Q: The target is the archaeal molybdopterin synthase sulfur carrier subunit, with this sequence: MNIKIRAFGRYKDLMGKSEIKIKLKKGKTIWDVIDLLTEKYPILEKEKRFIIVSRNHTYASLETKLQDGDVITIFPPIVSGG

The starting binder is a nanobody, with this sequence: DVQLVESGGGVVQPGGSLRLSCVASGYPYSIEYGGWYRQAPGKEREKVAHIASGGYIGYADSAKGRFTISRDESKNTVYLQMNSLRPEDTAAYYCRAIGVYDLTPYWGQGTLVTVSS

Predicted starting complex, target first:
Amino acid sequence: MNIKIRAFGRYKDLMGKSEIKIKLKKGKTIWDVIDLLTEKYPILEKEKRFIIVSRNHTYASLETKLQDGDVITIFPPIVSGG
Amino acid sequence: DVQLVESGGGVVQPGGSLRLSCVASGYPYSIEYGGWYRQAPGKEREKVAHIASGGYIGYADSAKGRFTISRDESKNTVYLQMNSLRPEDTAAYYCRAIGVYDLTPYWGQGTLVTVSS
């Protein structure tokens, strides 16, 4: 299945583009996408659990199953306590 | 088509060394992410080492100080130098790459490493 990943803020700068494609096997979840993202960009590992994710413009849990054509948008976490 | 071909596995005595190679073909650009994973019989596949975007290197605790990952971008090749090998390092070793322009993951077919006297 083909998934689009859109990146906002510093994630866009890190990836060098605002949108990338990924081909995944059926049955994968948003967590699997985040897992691949942090594998490719290990600097994100420490914030992995805090990445804000939407699926097709709706906030989604990491356990949400992906479907062909889904658009996953990732946002940096809000840093207010630091 | 992108293909990852591992080589360098074999049978070695405890304390020995092996150098694994992973050559990427069908991909005209350098490998931006390369990693080594292993799976022993009856166990889950686990990461051993990686070289990621920006040259960021990481090792599993079991590999630190004994294994060294490196790459030769001119040959589209990723290496794993394994020193001071132990019987618990016995596993199938798999190369993993992630595409330069996307997050598409690739796996090699695996190469067997047996550490036995």

What does the site look like?

A: On the target, it spans helical residues M15, L36, L37, E39, K40, P42 and I43, a strand from I20 to L24, and loop residues G16, K17 and Y41. Every structure and binding effect discussed here is a computational prediction, not a measurement.

Q: The first step is D102L, in the binder's CDR3. What happens?

A: It is predicted to be beneficial, and the variant becomes the current lead. The starting nanobody cannot be placed reliably on the target, whereas L102 now rests against target K21 and hydrogen-bonds through its backbone to target K40. Leucine may suit the hydrocarbon stem of K21, though there are no earlier contacts to compare.

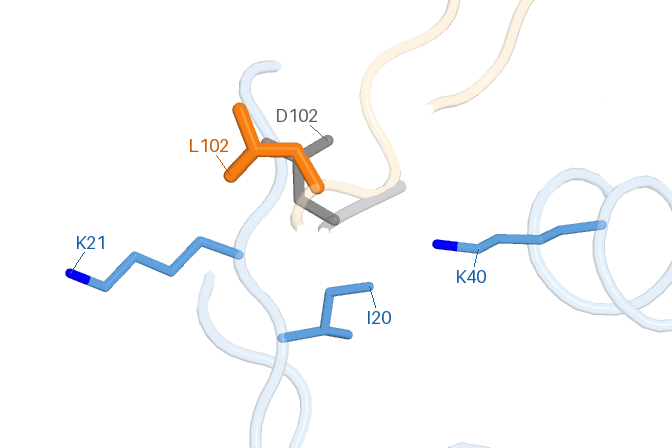
D102L, with the old side chain in gray, the new one in orange, and target I20, K21 and K40 in blue. These views use one predicted model apiece and draw its polar contacts as dashes; some don't hold up in repeat predictions, and the text doesn't count them.

Q: What about Y33H, in CDR1?

A: The modelled interaction gets much weaker, so Y33 stays. The tyrosine lies against target E39 and hydrogen-bonds to it, while the histidine variant has no dependable binding mode. The shorter side chain probably cannot reach the carboxylate in the same way.

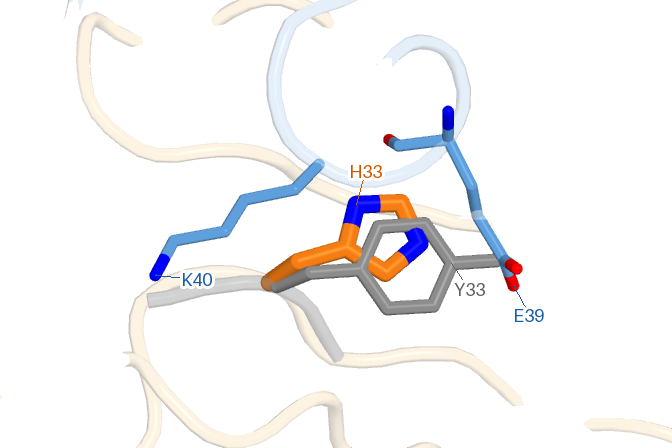
Y33H superimposed on the earlier pose, beside target E39 and K40.

Q: And T104L, in CDR3?

A: That is computed to be strongly unfavorable and is dropped. Binder T104 hydrogen-bonds to the backbone of target K23. Leucine adds bulk and has no hydroxyl to offer that strand, which may be why the nanobody's placement becomes uncertain.

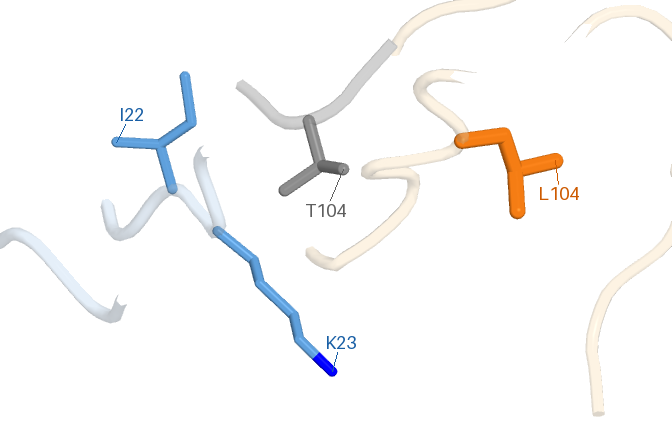
T104L laid onto the earlier pose, with target I22 and K23.

Q: How does L103Q fare, next door?

A: It is expected to reduce affinity sharply, and the current lead keeps L103. That leucine nestles among target I22, L36, L37 and K40, while its backbone pairs with that of target K21. With glutamine, no convincing complex emerges, plausibly because a polar amide is costly to bury in such greasy surroundings.

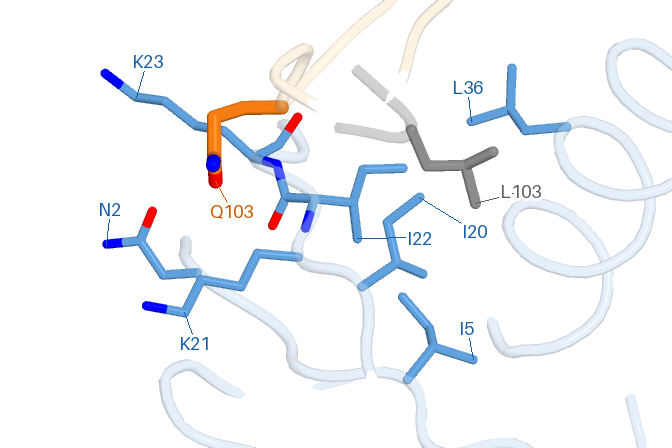
L103Q on the earlier pose, with target residues including I20, K21, I22 and L36.

Q: Suppose A52F in CDR2 is combined with L103T?

A: The pair is predicted to be highly deleterious, and neither is kept. In the current lead, A52 touches target P42 and L103 fills the hydrophobic patch; the variant has no reliable pose. Phenylalanine could crowd the proline, and threonine could be too small and polar, but their effects cannot be separated.

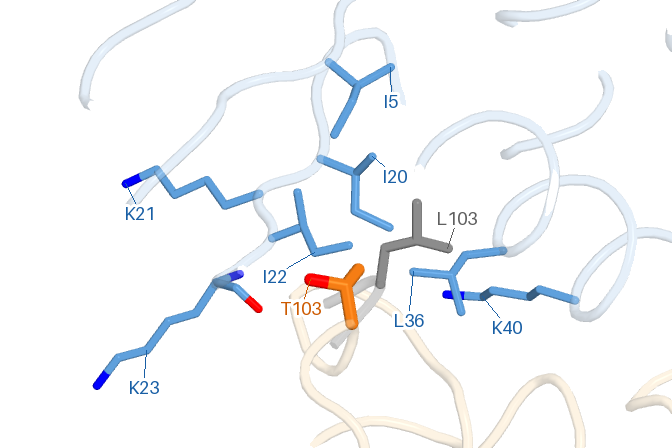
L103T overlaid on the earlier pose, with target residues including I22, L36 and K40.

Q: What does Y56R do in CDR2?

A: It makes the modelled interaction far weaker and is discarded. Binder Y56 sits against target P42, and with arginine the binding geometry is no longer well defined. Aromatic rings pack well on proline, so the loss of that flat surface is a likely cause.

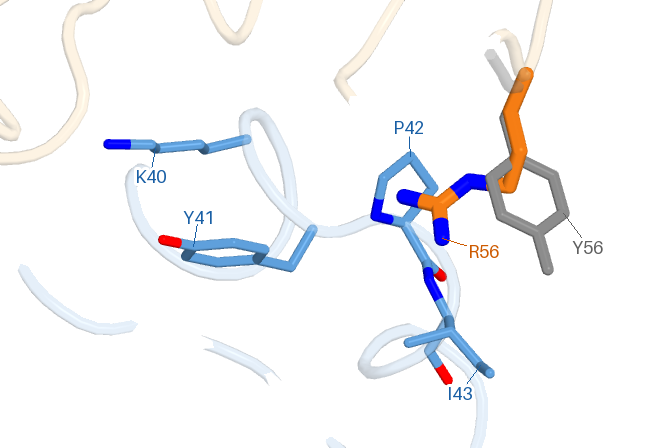
Y56R placed on the earlier pose, near target K40, Y41, P42 and I43.

Q: Back in CDR3, what comes of V100K?

A: This mutation is expected to enhance affinity, and it joins D102L in the current lead. The backbone of V100 hydrogen-bonds to target K17 and K40, whereas K100 only grazes K40. Elsewhere, binder Y33 and S53 gain contact with target K40, and framework Y37 hydrogen-bonds to target E39. Binder I98 loses its contact with target E39, and L102 and L103 lose theirs with target K21. The benefit may come from this resettling, since the lysine itself touches so little.

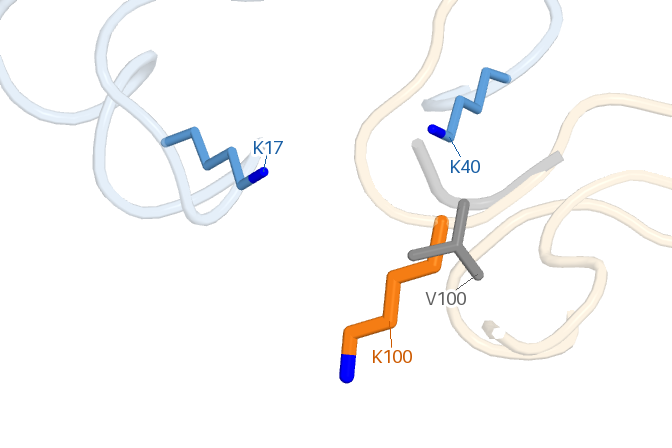
V100K, shown with target K17 and K40.

Q: What about G55D in CDR2 together with G99L in CDR3?

A: Together they are computed to be favorable, and both are carried forward. Binder position 55 has no persistent target contact with either residue, position 99 keeps its backbone hydrogen bond to target K40, and binder S53 stops packing against that lysine. These contacts do not explain the gain. Replacing glycines might stiffen the loops, but neither mutation can be credited alone.

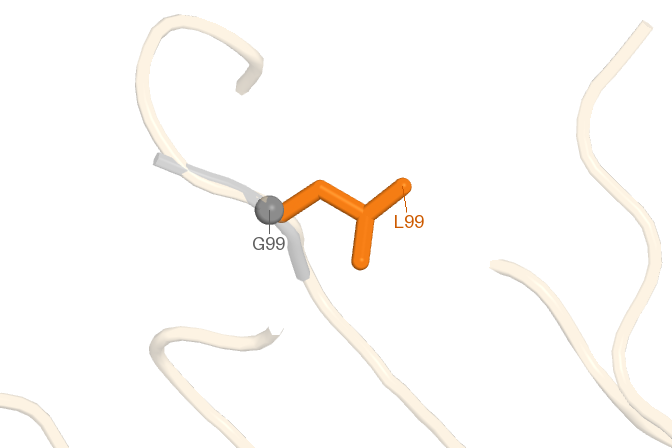
G99L, with no target residue near enough to be drawn.

Q: How does CDR1 take E32Q with Y33L?

A: Predicted affinity falls steeply, so the current lead stands. Binder E32 forms a salt bridge with target K40, while Y33 lies across target E39 and K40 and hydrogen-bonds to E39. The variant cannot be positioned with confidence. It lacks both the negative charge and the phenol group, and either loss could matter.

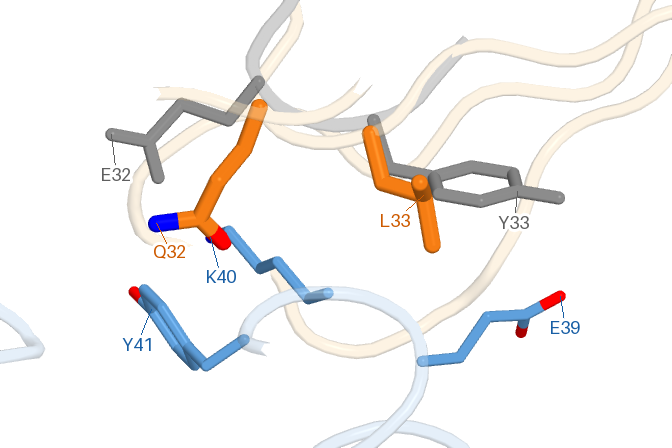
E32Q and Y33L superimposed on the earlier pose, with target E39, K40 and Y41.

Q: And I98L with L103P, both in CDR3?

A: This step is computed to be very unfavorable and is not retained. Binder I98 leans on target K40 and L103 occupies the patch around target I22 and L36, but the variant has no trustworthy pose. Proline restricts the backbone and lacks leucine's reach. That fits the other results at 103, although I98L may contribute.

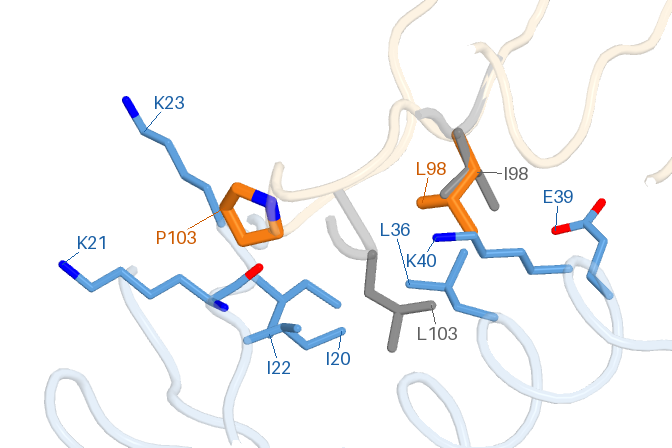
L103P and I98L on the earlier pose, with target residues including I22, L36, E39 and K40.

Q: What if P28G in CDR1 comes with L102D, which restores the original aspartate?

A: The modelled interaction gets stronger, and both enter the current lead. Binder position 28 makes no lasting target contact before or after, and position 102 keeps its backbone hydrogen bond to target K40, so the contacts offer no explanation. L102 already lacks its packing against target K21 once V100K is present, which may make the leucine dispensable.

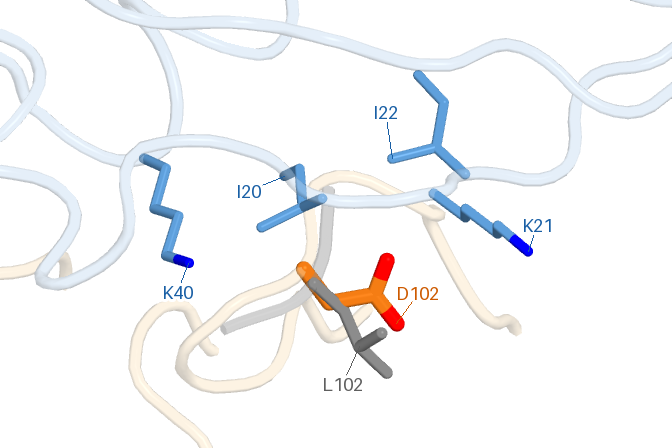
L102D, shown with target I20, K21, I22 and K40.

Q: What is the effect of R96K plus Y101R in CDR3?

A: They are predicted to be strongly deleterious, and both are left behind. K96 preserves the salt bridge that R96 makes with target E39. Y101, however, rests on target G16 and K17, while R101 merely brushes target K17, I20 and K40. Binder I98, K100 and P105 gain contacts, but E32 loses its salt bridge to target K40, and S53 loses a backbone hydrogen bond to target K40 and its packing on target Y41. Arginine may be unwelcome among the target's lysines, though R96K could share the blame.

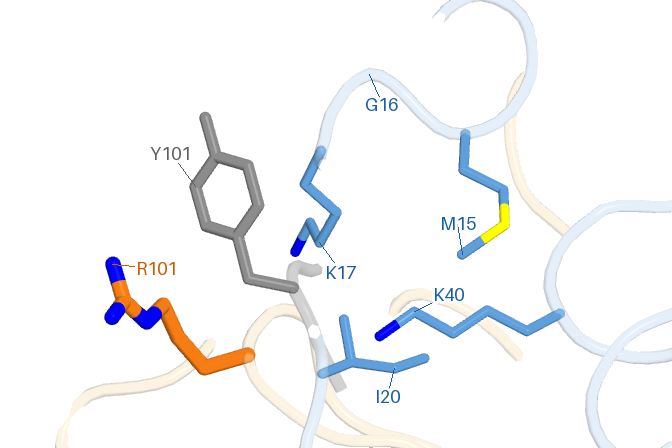
Y101R, with target M15, G16, K17, I20 and K40.

Q: How about Y33R in CDR1 with Y56W in CDR2?

A: A large drop in affinity is expected, so both tyrosines stay. They normally engage target E39, K40 and P42, and without them no clear binding mode appears. Arginine could in principle pair with E39, but it also brings positive charge near K40, and tryptophan may be too bulky at P42. Neither effect is isolated.

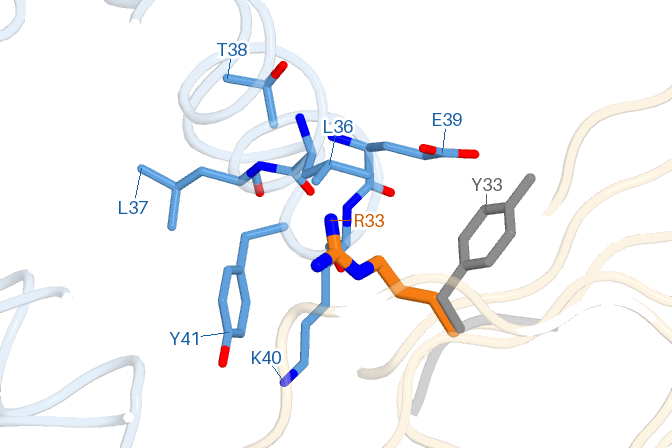
Y33R laid onto the earlier pose, beside target L36 through Y41.

Q: What follows from L99G and Y101D in CDR3?

A: The modelled interaction gets weaker, leaving the current lead unchanged. G99 retains the backbone hydrogen bond to target K40. D101 trades the tyrosine's packing on target G16 and K17 for a salt bridge and a backbone hydrogen bond to K17, and binder I98, K100 and L103 gain contacts too. The additions may not repay the loss of the ring, or glycine may loosen the loop.

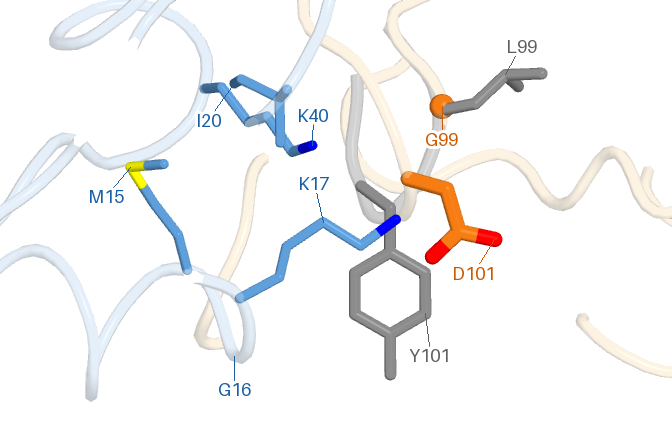
Y101D and L99G, with target residues including G16, K17 and K40.

Q: And L99E with D102V, in the same loop?

A: That combination is computed to be unfavorable and is set aside. Both positions keep their backbone hydrogen bonds to target K40. Binder Y56 even gains contact with target I43, and L103 with target I5 and the K21 backbone, so the contacts leave the decline unexplained.

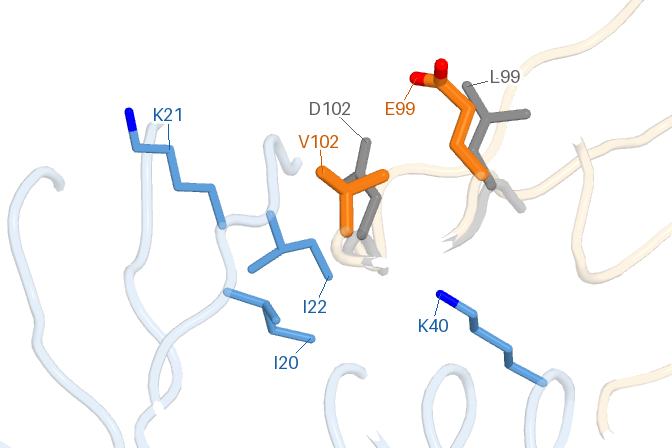
D102V and L99E, with target I20, K21, I22 and K40.

Q: What do E32D in CDR1 and S53Y in CDR2 bring?

A: They are predicted to be roughly neutral, and the current lead stays as it is. D32 keeps the packing and salt bridge with target K40. Y53 keeps the serine's backbone bond to target K40 and contact with target Y41, and also reaches target L14. Both positions seem to tolerate changes that preserve those interactions.

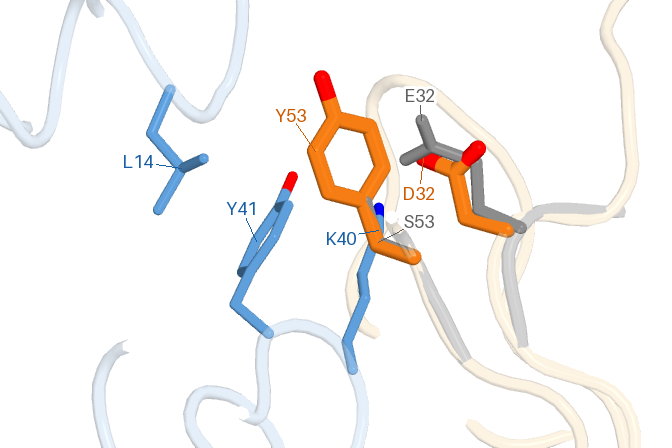
S53Y and E32D, with target L14, K40 and Y41.

Q: What happens when K100D reverses a charge in CDR3?

A: It is expected to reduce affinity, so K100 remains. The lysine hardly meets target K40, whereas D100 forms a salt bridge with target K17. Binder E32 gains bonds to target K17 and Y41, and Y101 gains a backbone bond to target K21. However, Y101 stops packing on target G16, and T104 on target K23. The new polar contacts may pull the loop away from a better fit.

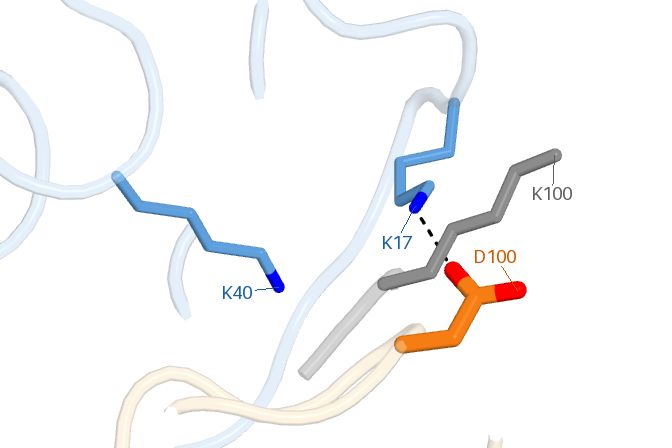
K100D, shown with target K17 and K40.

Q: Which design comes out best overall?

A: The current lead, which carries P28G, G55D, G99L and V100K, with position 102 back at aspartate. Its modelled interaction is far stronger than that of the starting nanobody, and its interface is predicted with confidence. Its sequence is: DVQLVESGGGVVQPGGSLRLSCVASGYGYSIEYGGWYRQAPGKEREKVAHIASGDYIGYADSAKGRFTISRDESKNTVYLQMNSLRPEDTAAYYCRAILKYDLTPYWGQGTLVTVSS

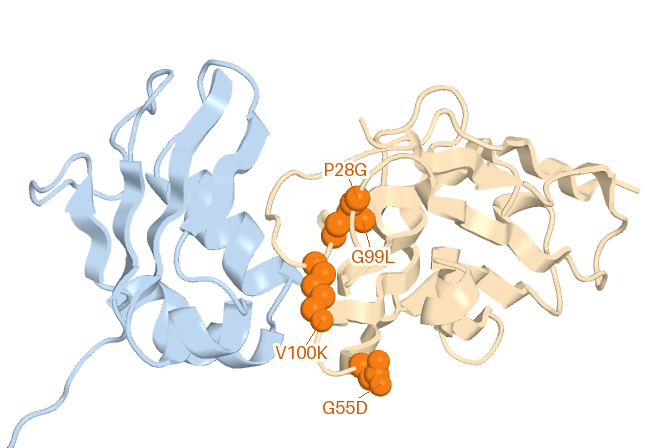
The whole final complex, with the target in pale blue, the binder in pale orange, and side chains that differ from the start as orange spheres.

Q: So what does this target want from a binder?

A: The predictions favor a binder that surrounds target E39 and K40. Target E39 takes hydrogen bonds from binder Y33 and Y37 and a salt bridge from R96. Target K40 takes an acidic side chain at binder position 32 and backbone hydrogen bonds from positions 53, 99 and 102.

Around that center, they favor leucine at 103 for the hydrophobic patch of target I20, I22, L36 and L37, threonine at 104 for the target K23 backbone, and tyrosine at 56 against target P42. Tyrosine also appears preferred at 101, though it is only changed alongside other mutations. At 100, lysine does better than valine or aspartate despite little direct contact.

They disfavor polar residues or proline at 103, leucine at 104, and replacing the tyrosines at 33 and 56. They also argue against adding acidic residues to CDR3 just to pair with target K17: both variants that form such a salt bridge are predicted to bind more weakly.